Engineer: The target is a WGR domain-containing protein from Methylocaldum: MTDEFGDSVPVRLRWEKESRYYEIHLQQDLWGDWVLTRIWGRRGSPMGQITRVPCRSYRDAAALLASVCSQRKRRGYEPVPL
The starting antibody Fv, numbered sequentially along each chain, is: VH: QVQLQESGPGLVAPSQSLSITCTVSGFSLTSYDVNWVRQPPGKGLEWLGMIFYFGIAMYNSALKSRLSISKDNSKSQVFLKMNSLHTDDTARYYCARLKKDAFDYWGQGTTLTVSS VL: DIVLTQSPASLSASVGETVTITCRASGNIDEDIAWYQQKQGKSPQLLVYYDGKLADGVPSRFSGSGSGTQYSLKINSLQPEDFGSYYCQHLDNFQSTFGGGTKLEIK

Backbone model:
Amino acid sequence: MTDEFGDSVPVRLRWEKESRYYEIHLQQDLWGDWVLTRIWGRRGSPMGQITRVPCRSYRDAAALLASVCSQRKRRGYEPVPL
Amino acid sequence: QVQLQESGPGLVAPSQSLSITCTVSGFSLTSYDVNWVRQPPGKGLEWLGMIFYFGIAMYNSALKSRLSISKDNSKSQVFLKMNSLHTDDTARYYCARLKKDAFDYWGQGTTLTVSS
Amino acid sequence: DIVLTQSPASLSASVGETVTITCRASGNIDEDIAWYQQKQGKSPQLLVYYDGKLADGVPSRFSGSGSGTQYSLKINSLQPEDFGSYYCQHLDNFQSTFGGGTKLEIK
């Protein structure tokens, strides 16, 4: 398990590849549950997607987040500032 | 050589629980994710869920309340459990390895019949 | 969740013909689609995956294409071994879904 995202802090990441964008947010909801929110699509298209994945713990959420980061890198997405 | 092999009870009564085991060889469960897929007779493929190499499971949202996926890395086994069986759960059940962006190796599948 | 609508449900063709099977997603899937062949009584076998990549050992007469919500599998010059069922699949990081399937039969 990777621990590269530290101790229980919110995370907001964005990648781009050509016109494609991909964002992931790790934040607590109103009930204190850690939730991964993924947002992706193409700039200039209304067909973007958003999904929310509630996680049992921050540790689980961080592992899932690391898996997404690895996939973005493998697919040639470049990280960009938010 | 990568292999996956499913084993299960074959025949189960409605309202009971299913337990199917996927035994893998030729790769480590600490390196690859494993997915479960079923196929009712004469019908298409339905994804049931997965377990990541790091041990977290994800499920088909329509079936999530009835499913549990776990594994034992040292025994090279992945387990699928399903509660409250219906006759509609009659199907061939497959496990498959995820490599990169697709299921590159599948087991031969095991048939479950749910009948009273 | 993404829904994949695969068409046609069945298709008849002769050896040597070129056929196209389509898969429409309910939302943008950014070329994250795989295609599988399933011969009767056998497990599915991977043909094509992310961004049209061919799986190892798959003949070049198979090709995947598409973008956004519209995707296709093309089979050039059908061979006798190509008859069977075909499924598209969208593989998300956390979920997956299959199309309804296309049965390809000899005419």

Analyst: All structures and binding changes here are computed predictions, not measurements.

Engineer: The first step puts leucine in place of heavy Phe52, which rests against target Leu64. Can it out-bind the starting design?

Analyst: No, it is predicted to fall short. Leucine only grazes Leu64, and although light Asp30 gains a hydrogen bond to target Tyr77, it loses target Arg20 and Arg42. The larger ring probably helps seat the antibody.

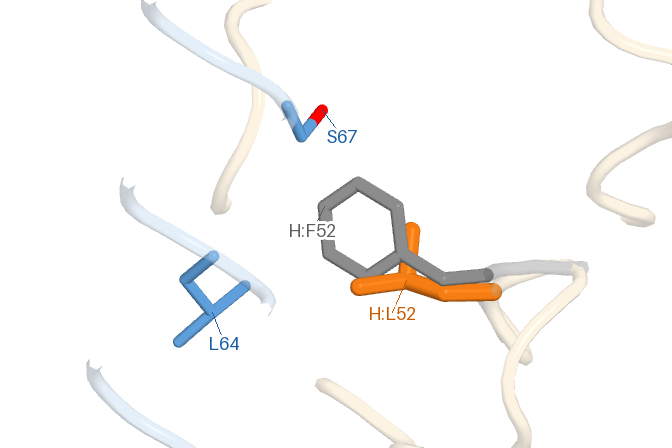
Leucine in place of heavy Phe52 near target Leu64 and Ser67, with the old side chain gray, the new orange and target residues blue. Here and below, any dashes link polar atoms that lie close in one sampled model; the text goes by what most predictions agree on, which may be fewer bonds.

Engineer: How does lysine in place of heavy Met58, also touching target Leu64, rank?

Analyst: About level in predicted binding, so methionine stays. Lysine still reaches Leu64, probably with its hydrocarbon stem.

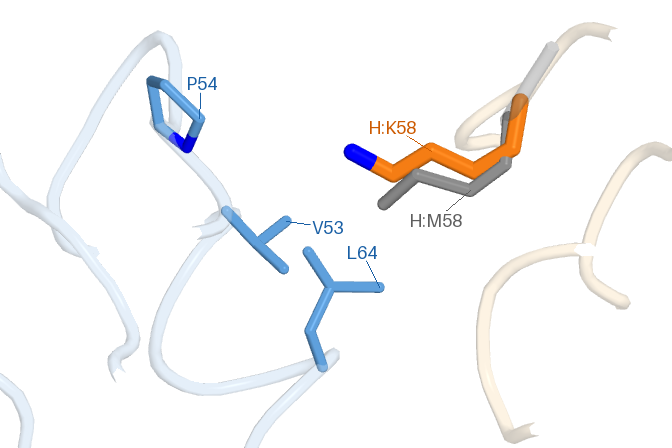
Lysine in place of heavy Met58, with target Val53, Pro54 and Leu64.

Engineer: Light Phe94 contacts target Arg38, Val53, Leu64 and Val68. Where does tyrosine in its place stand?

Analyst: Behind, in the prediction. The ring keeps three partners but loses Val68, suggesting that a hydroxyl fits poorly in this largely hydrophobic patch.

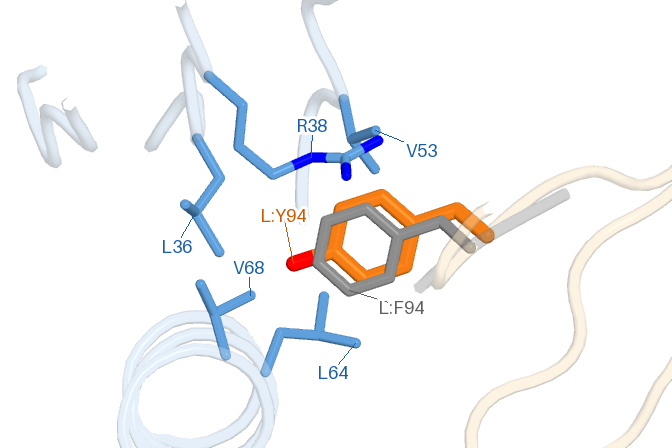
Tyrosine in place of light Phe94, with target Arg38, Val53, Leu64 and Val68.

Engineer: Light Asp30 touches target Arg20 and forms a salt bridge with target Arg42. I only have budget for improvements. Does asparagine in its place qualify?

Analyst: It does; predicted binding rises, and this becomes the working design. Asparagine gives up the salt bridge but keeps Arg20, touches target Gly41 and hydrogen-bonds to its backbone. Unlike aspartate, the amide can donate a hydrogen bond, which may explain the gain. Elsewhere, light Thr69 meets target Met47 and heavy Met58 meets target Val53, while light Asn93 loses its bond to target Tyr22.

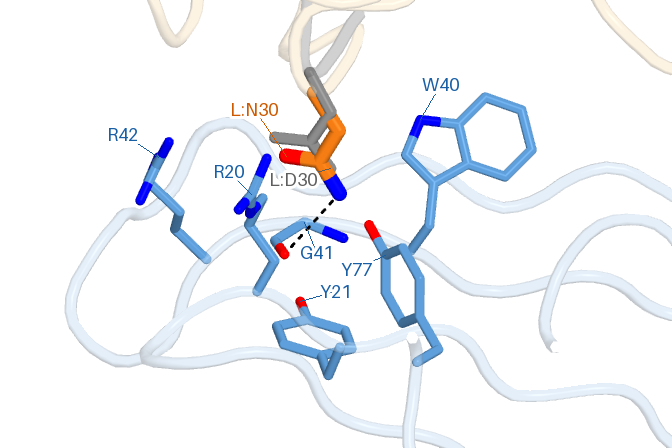
Asparagine in place of light Asp30, with target Arg20, Gly41 and Arg42.

Engineer: Heavy Phe54 lies against target Ala63, Leu64 and Ser67. Can aspartate in its place beat the working design?

Analyst: No, it is predicted to fall far short. No reliable binding arrangement emerges, plausibly because a small charged group cannot cover this mostly nonpolar helix face.

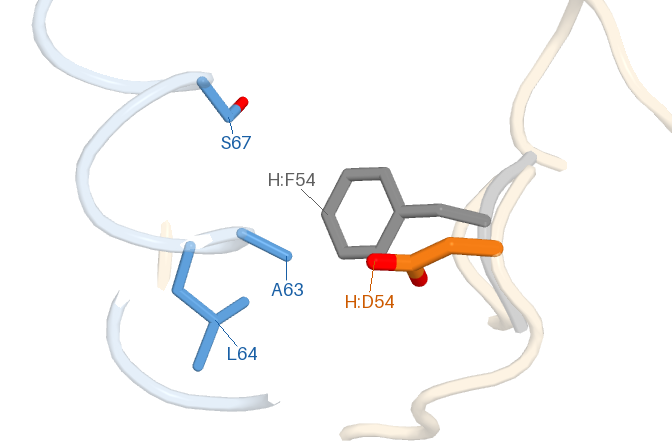
Aspartate in place of heavy Phe54, overlaid on the earlier design's pose by target Ala63, Leu64 and Ser67.

Engineer: How would you rank valine in place of heavy Ile56, which touches target Asp60 and Leu64?

Analyst: Level in modelled binding, so isoleucine stays. Valine keeps both contacts, so the extra carbon seems dispensable.

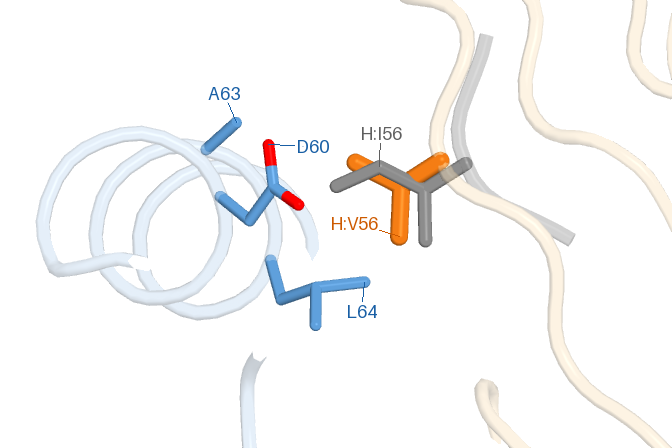
Valine in place of heavy Ile56, with target Asp60 and Leu64.

Engineer: Light Phe94 now reaches target Leu36 as well. Where does arginine in its place stand?

Analyst: Far behind in the prediction, with no dependable docked structure. It would likely push positive charge into a hydrophobic patch beside target Arg38.

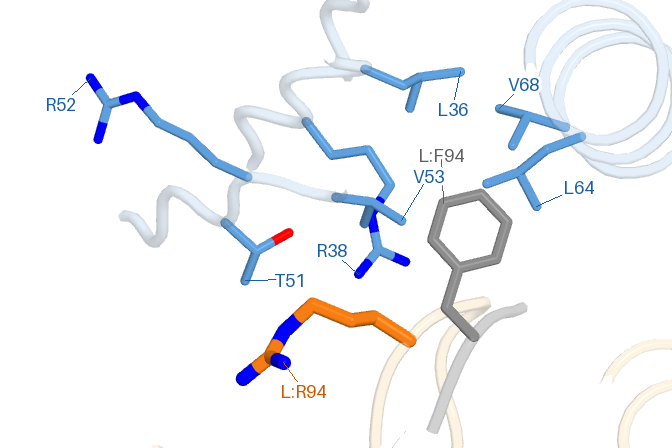
Arginine in place of light Phe94, with target Leu36, Arg38, Val53, Leu64 and Val68.

Engineer: Does tryptophan in place of heavy Phe54, on target Ala63, Leu64 and Ser67, earn a share of the budget?

Analyst: It doesn't; predicted binding drops. All three contacts persist, so they don't explain the loss. The bulkier ring may fit less comfortably.

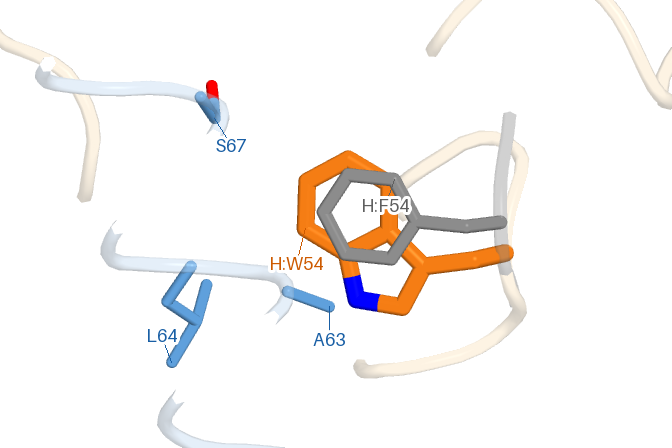
Tryptophan in place of heavy Phe54, with target Ala63, Leu64 and Ser67.

Engineer: Can tyrosine in place of that same heavy Phe54 out-bind the working design?

Analyst: No, the prediction is weaker. Tyrosine loses target Ser67, heavy Met58 leaves target Leu64 and light Phe94 leaves target Leu36, though light Asp32 settles against target Arg75. The site seems to prefer a plain phenyl ring.

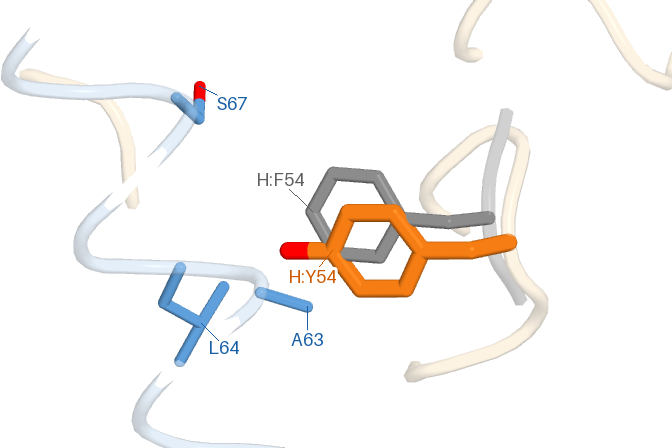
Tyrosine in place of heavy Phe54, with target Ala63, Leu64 and Ser67.

Engineer: Light Asp51 only brushes target Arg20. How does glutamate in its place rank?

Analyst: Higher in predicted binding, making it the new working design, with light Asn30 retained. Glutamate forms salt bridges with target Lys17 and Arg20, probably because one more methylene brings the charge within reach. Light Glu31 also nestles against Arg20, and light Asp92 against target Trp40.

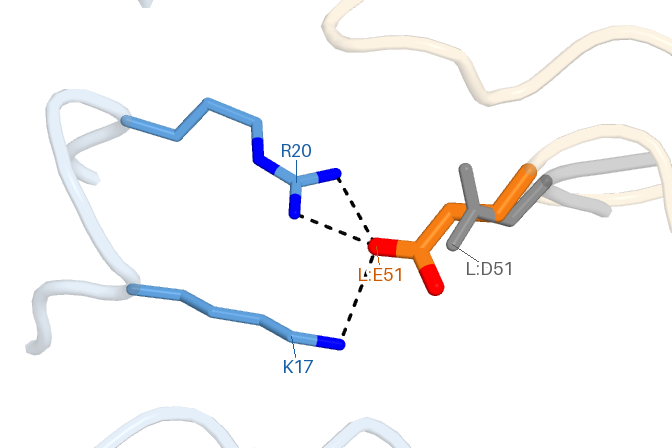
Glutamate in place of light Asp51, with target Lys17 and Arg20.

Engineer: Light Asn30 touches target Arg20 and Gly41, bonding to the glycine's backbone. Where does restoring aspartate leave us?

Analyst: Behind, by prediction. The salt bridge to target Arg42 returns, along with a backbone hydrogen bond to Arg20, but the Gly41 bond goes, as do the close contacts light Glu31 and Asp92 just gained. The amide's bond appears to matter more than another charge pair.

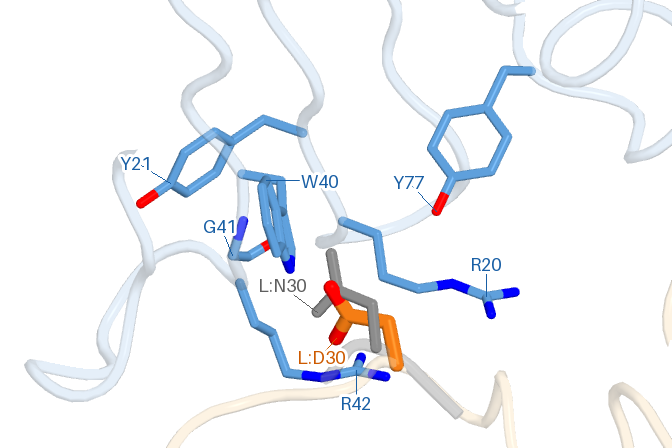
Aspartate in place of light Asn30, with target Arg20, Gly41 and Arg42.

Engineer: Heavy Ile56 still touches target Asp60 and Leu64. Does valine in its place qualify as an improvement now?

Analyst: No; predicted binding is essentially flat, and isoleucine stays. Both contacts survive, though light Glu31 sits less snugly on target Arg20. Either branched side chain seems adequate.

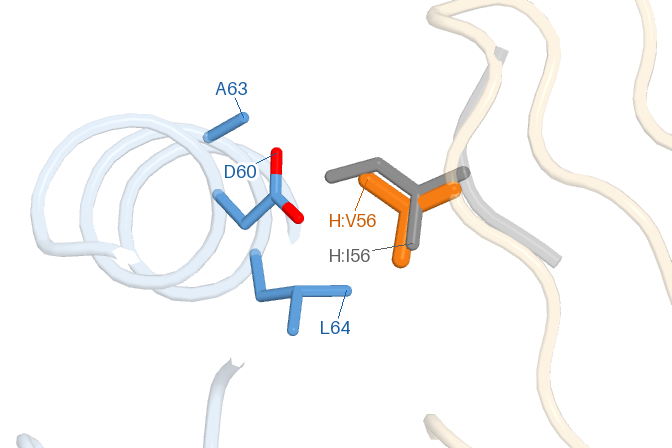
Valine in place of heavy Ile56, with target Asp60, Ala63 and Leu64.

Engineer: Can lysine in place of heavy Tyr53, which touches target Met1, beat the working design?

Analyst: No, the predictions roughly tie, so tyrosine stays. Lysine finds no lasting partner, and light Asp92 leaves target Trp40. The Met1 contact apparently contributes little.

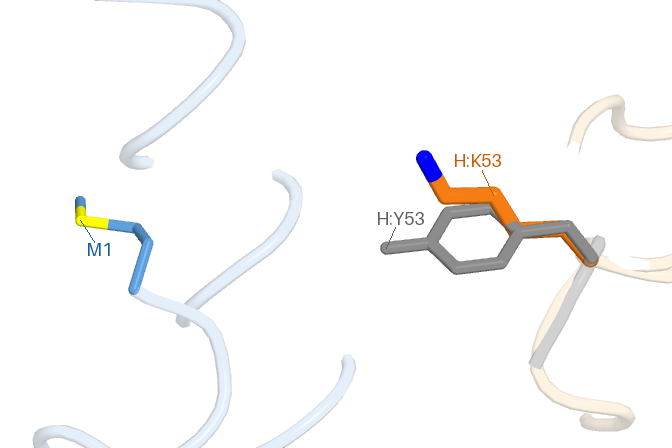
Lysine in place of heavy Tyr53, with target Met1.

Engineer: Light Glu51 pairs with target Lys17 and Arg20. How do you rank alanine in its place?

Analyst: Far lower in predicted binding, with no trustworthy complex. Alanine offers neither charge nor reach, supporting the idea that those salt bridges anchor this loop.

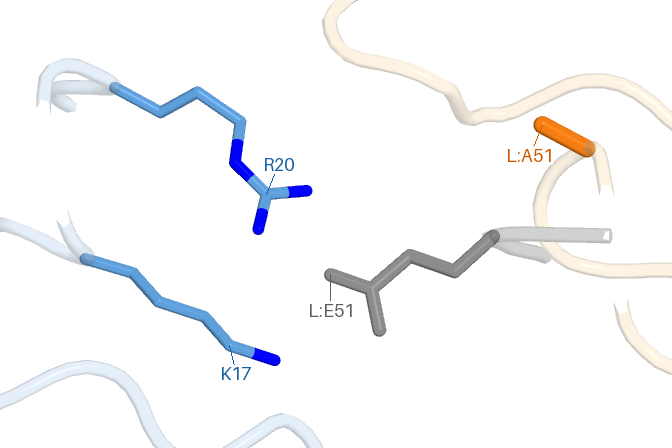
Alanine in place of light Glu51, overlaid on the earlier design's pose by target Lys17 and Arg20.

Engineer: Where does arginine in place of light Tyr50, which leans on target Arg75, stand?

Analyst: Far behind in the prediction, and its placement is uncertain. Trading an aromatic ring for a positive charge probably brings repulsion from Arg75 and nearby basic residues.

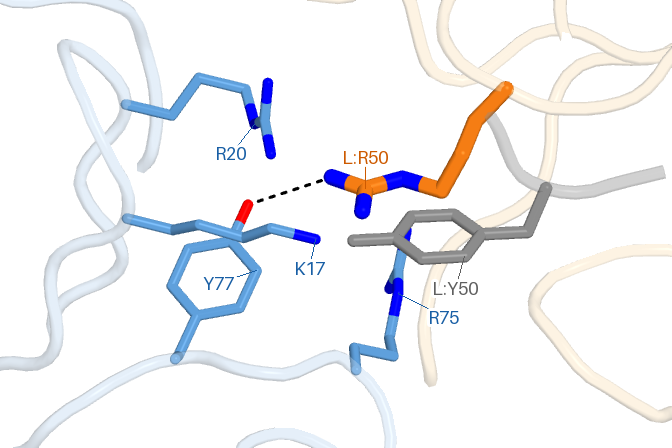
Arginine in place of light Tyr50, with target Lys17, Arg20, Arg75 and Tyr77.

Engineer: Heavy Phe54 still covers target Ala63, Leu64 and Ser67. Is aspartate in its place worth funding in this working design?

Analyst: No; predicted binding falls sharply, again without a credible complex. The added light-chain salt bridges apparently cannot make up for losing the ring.

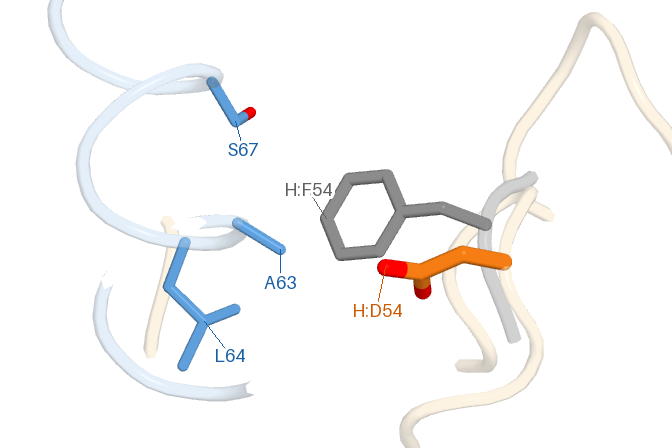
Aspartate in place of heavy Phe54, superimposed on the earlier design's pose at target Ala63, Leu64 and Ser67.

Engineer: Heavy Asp101 forms salt bridges with target Arg74 and Arg75. Can tryptophan in its place bind better?

Analyst: No, it is predicted to be far worse, with no settled binding mode. Lost charge pairing, added bulk or both could be responsible.

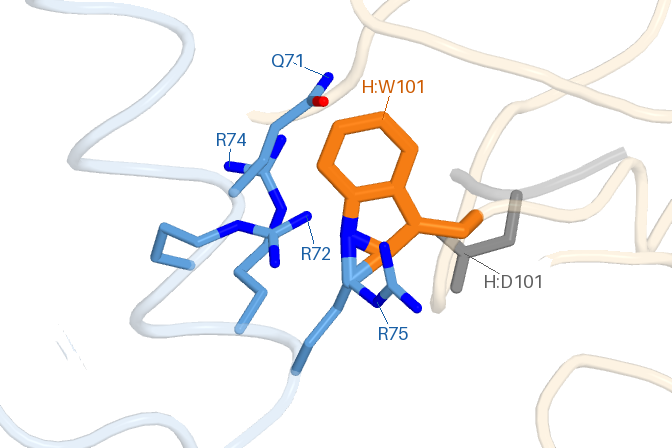
Tryptophan in place of heavy Asp101, with target Gln71, Arg72, Arg74 and Arg75.

Engineer: How does asparagine in place of light Phe94, which spans target Leu36, Arg38, Val53, Leu64 and Val68, rank?

Analyst: Below the working design in predicted binding. Only the Val53 contact remains, so a small polar side chain probably leaves the patch unfilled.

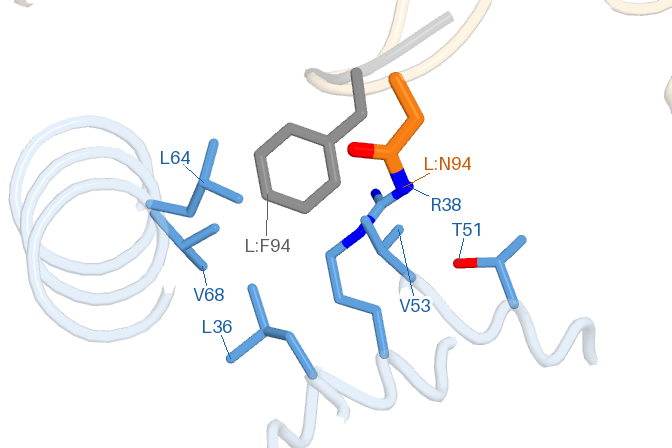
Asparagine in place of light Phe94, with target Leu36, Arg38, Val53, Leu64 and Val68.

Engineer: Which design comes out best overall?

Analyst: The one carrying two substitutions, asparagine in place of light Asp30 and glutamate in place of light Asp51. It is predicted to bind far better than the start, with a confidently modelled interface. Its sequence is: VH: QVQLQESGPGLVAPSQSLSITCTVSGFSLTSYDVNWVRQPPGKGLEWLGMIFYFGIAMYNSALKSRLSISKDNSKSQVFLKMNSLHTDDTARYYCARLKKDAFDYWGQGTTLTVSS VL: DIVLTQSPASLSASVGETVTITCRASGNINEDIAWYQQKQGKSPQLLVYYEGKLADGVPSRFSGSGSGTQYSLKINSLQPEDFGSYYCQHLDNFQSTFGGGTKLEIK

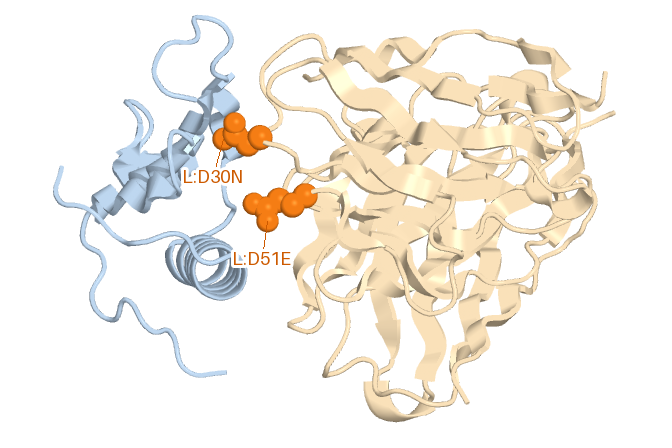
The final complex, with the target pale blue, the binder pale orange and the changed side chains as orange spheres.

Engineer: What does this target want from a binder?

Analyst: The predictions favor phenylalanines around target Leu64: heavy Phe52 and Phe54 on the helix, and light Phe94 in the neighboring hydrophobic patch. Every replacement tried at those positions fares worse, even the other aromatics. Heavy positions 53, 56 and 58 are more forgiving.

On the basic surfaces, they favor acids that reach their partners: light Glu51 for target Lys17 and Arg20, and heavy Asp101 for target Arg74 and Arg75. Light Glu31, Asp32 and Asp92 also form salt bridges, though none is varied here. Light position 50 does better with tyrosine, and light position 30 with a neutral amide that bonds to the backbone of target Gly41.

The predictions argue against polar or charged groups on the hydrophobic patch, arginine facing the target's arginines, shortening light Glu51, and assuming that every extra salt bridge helps.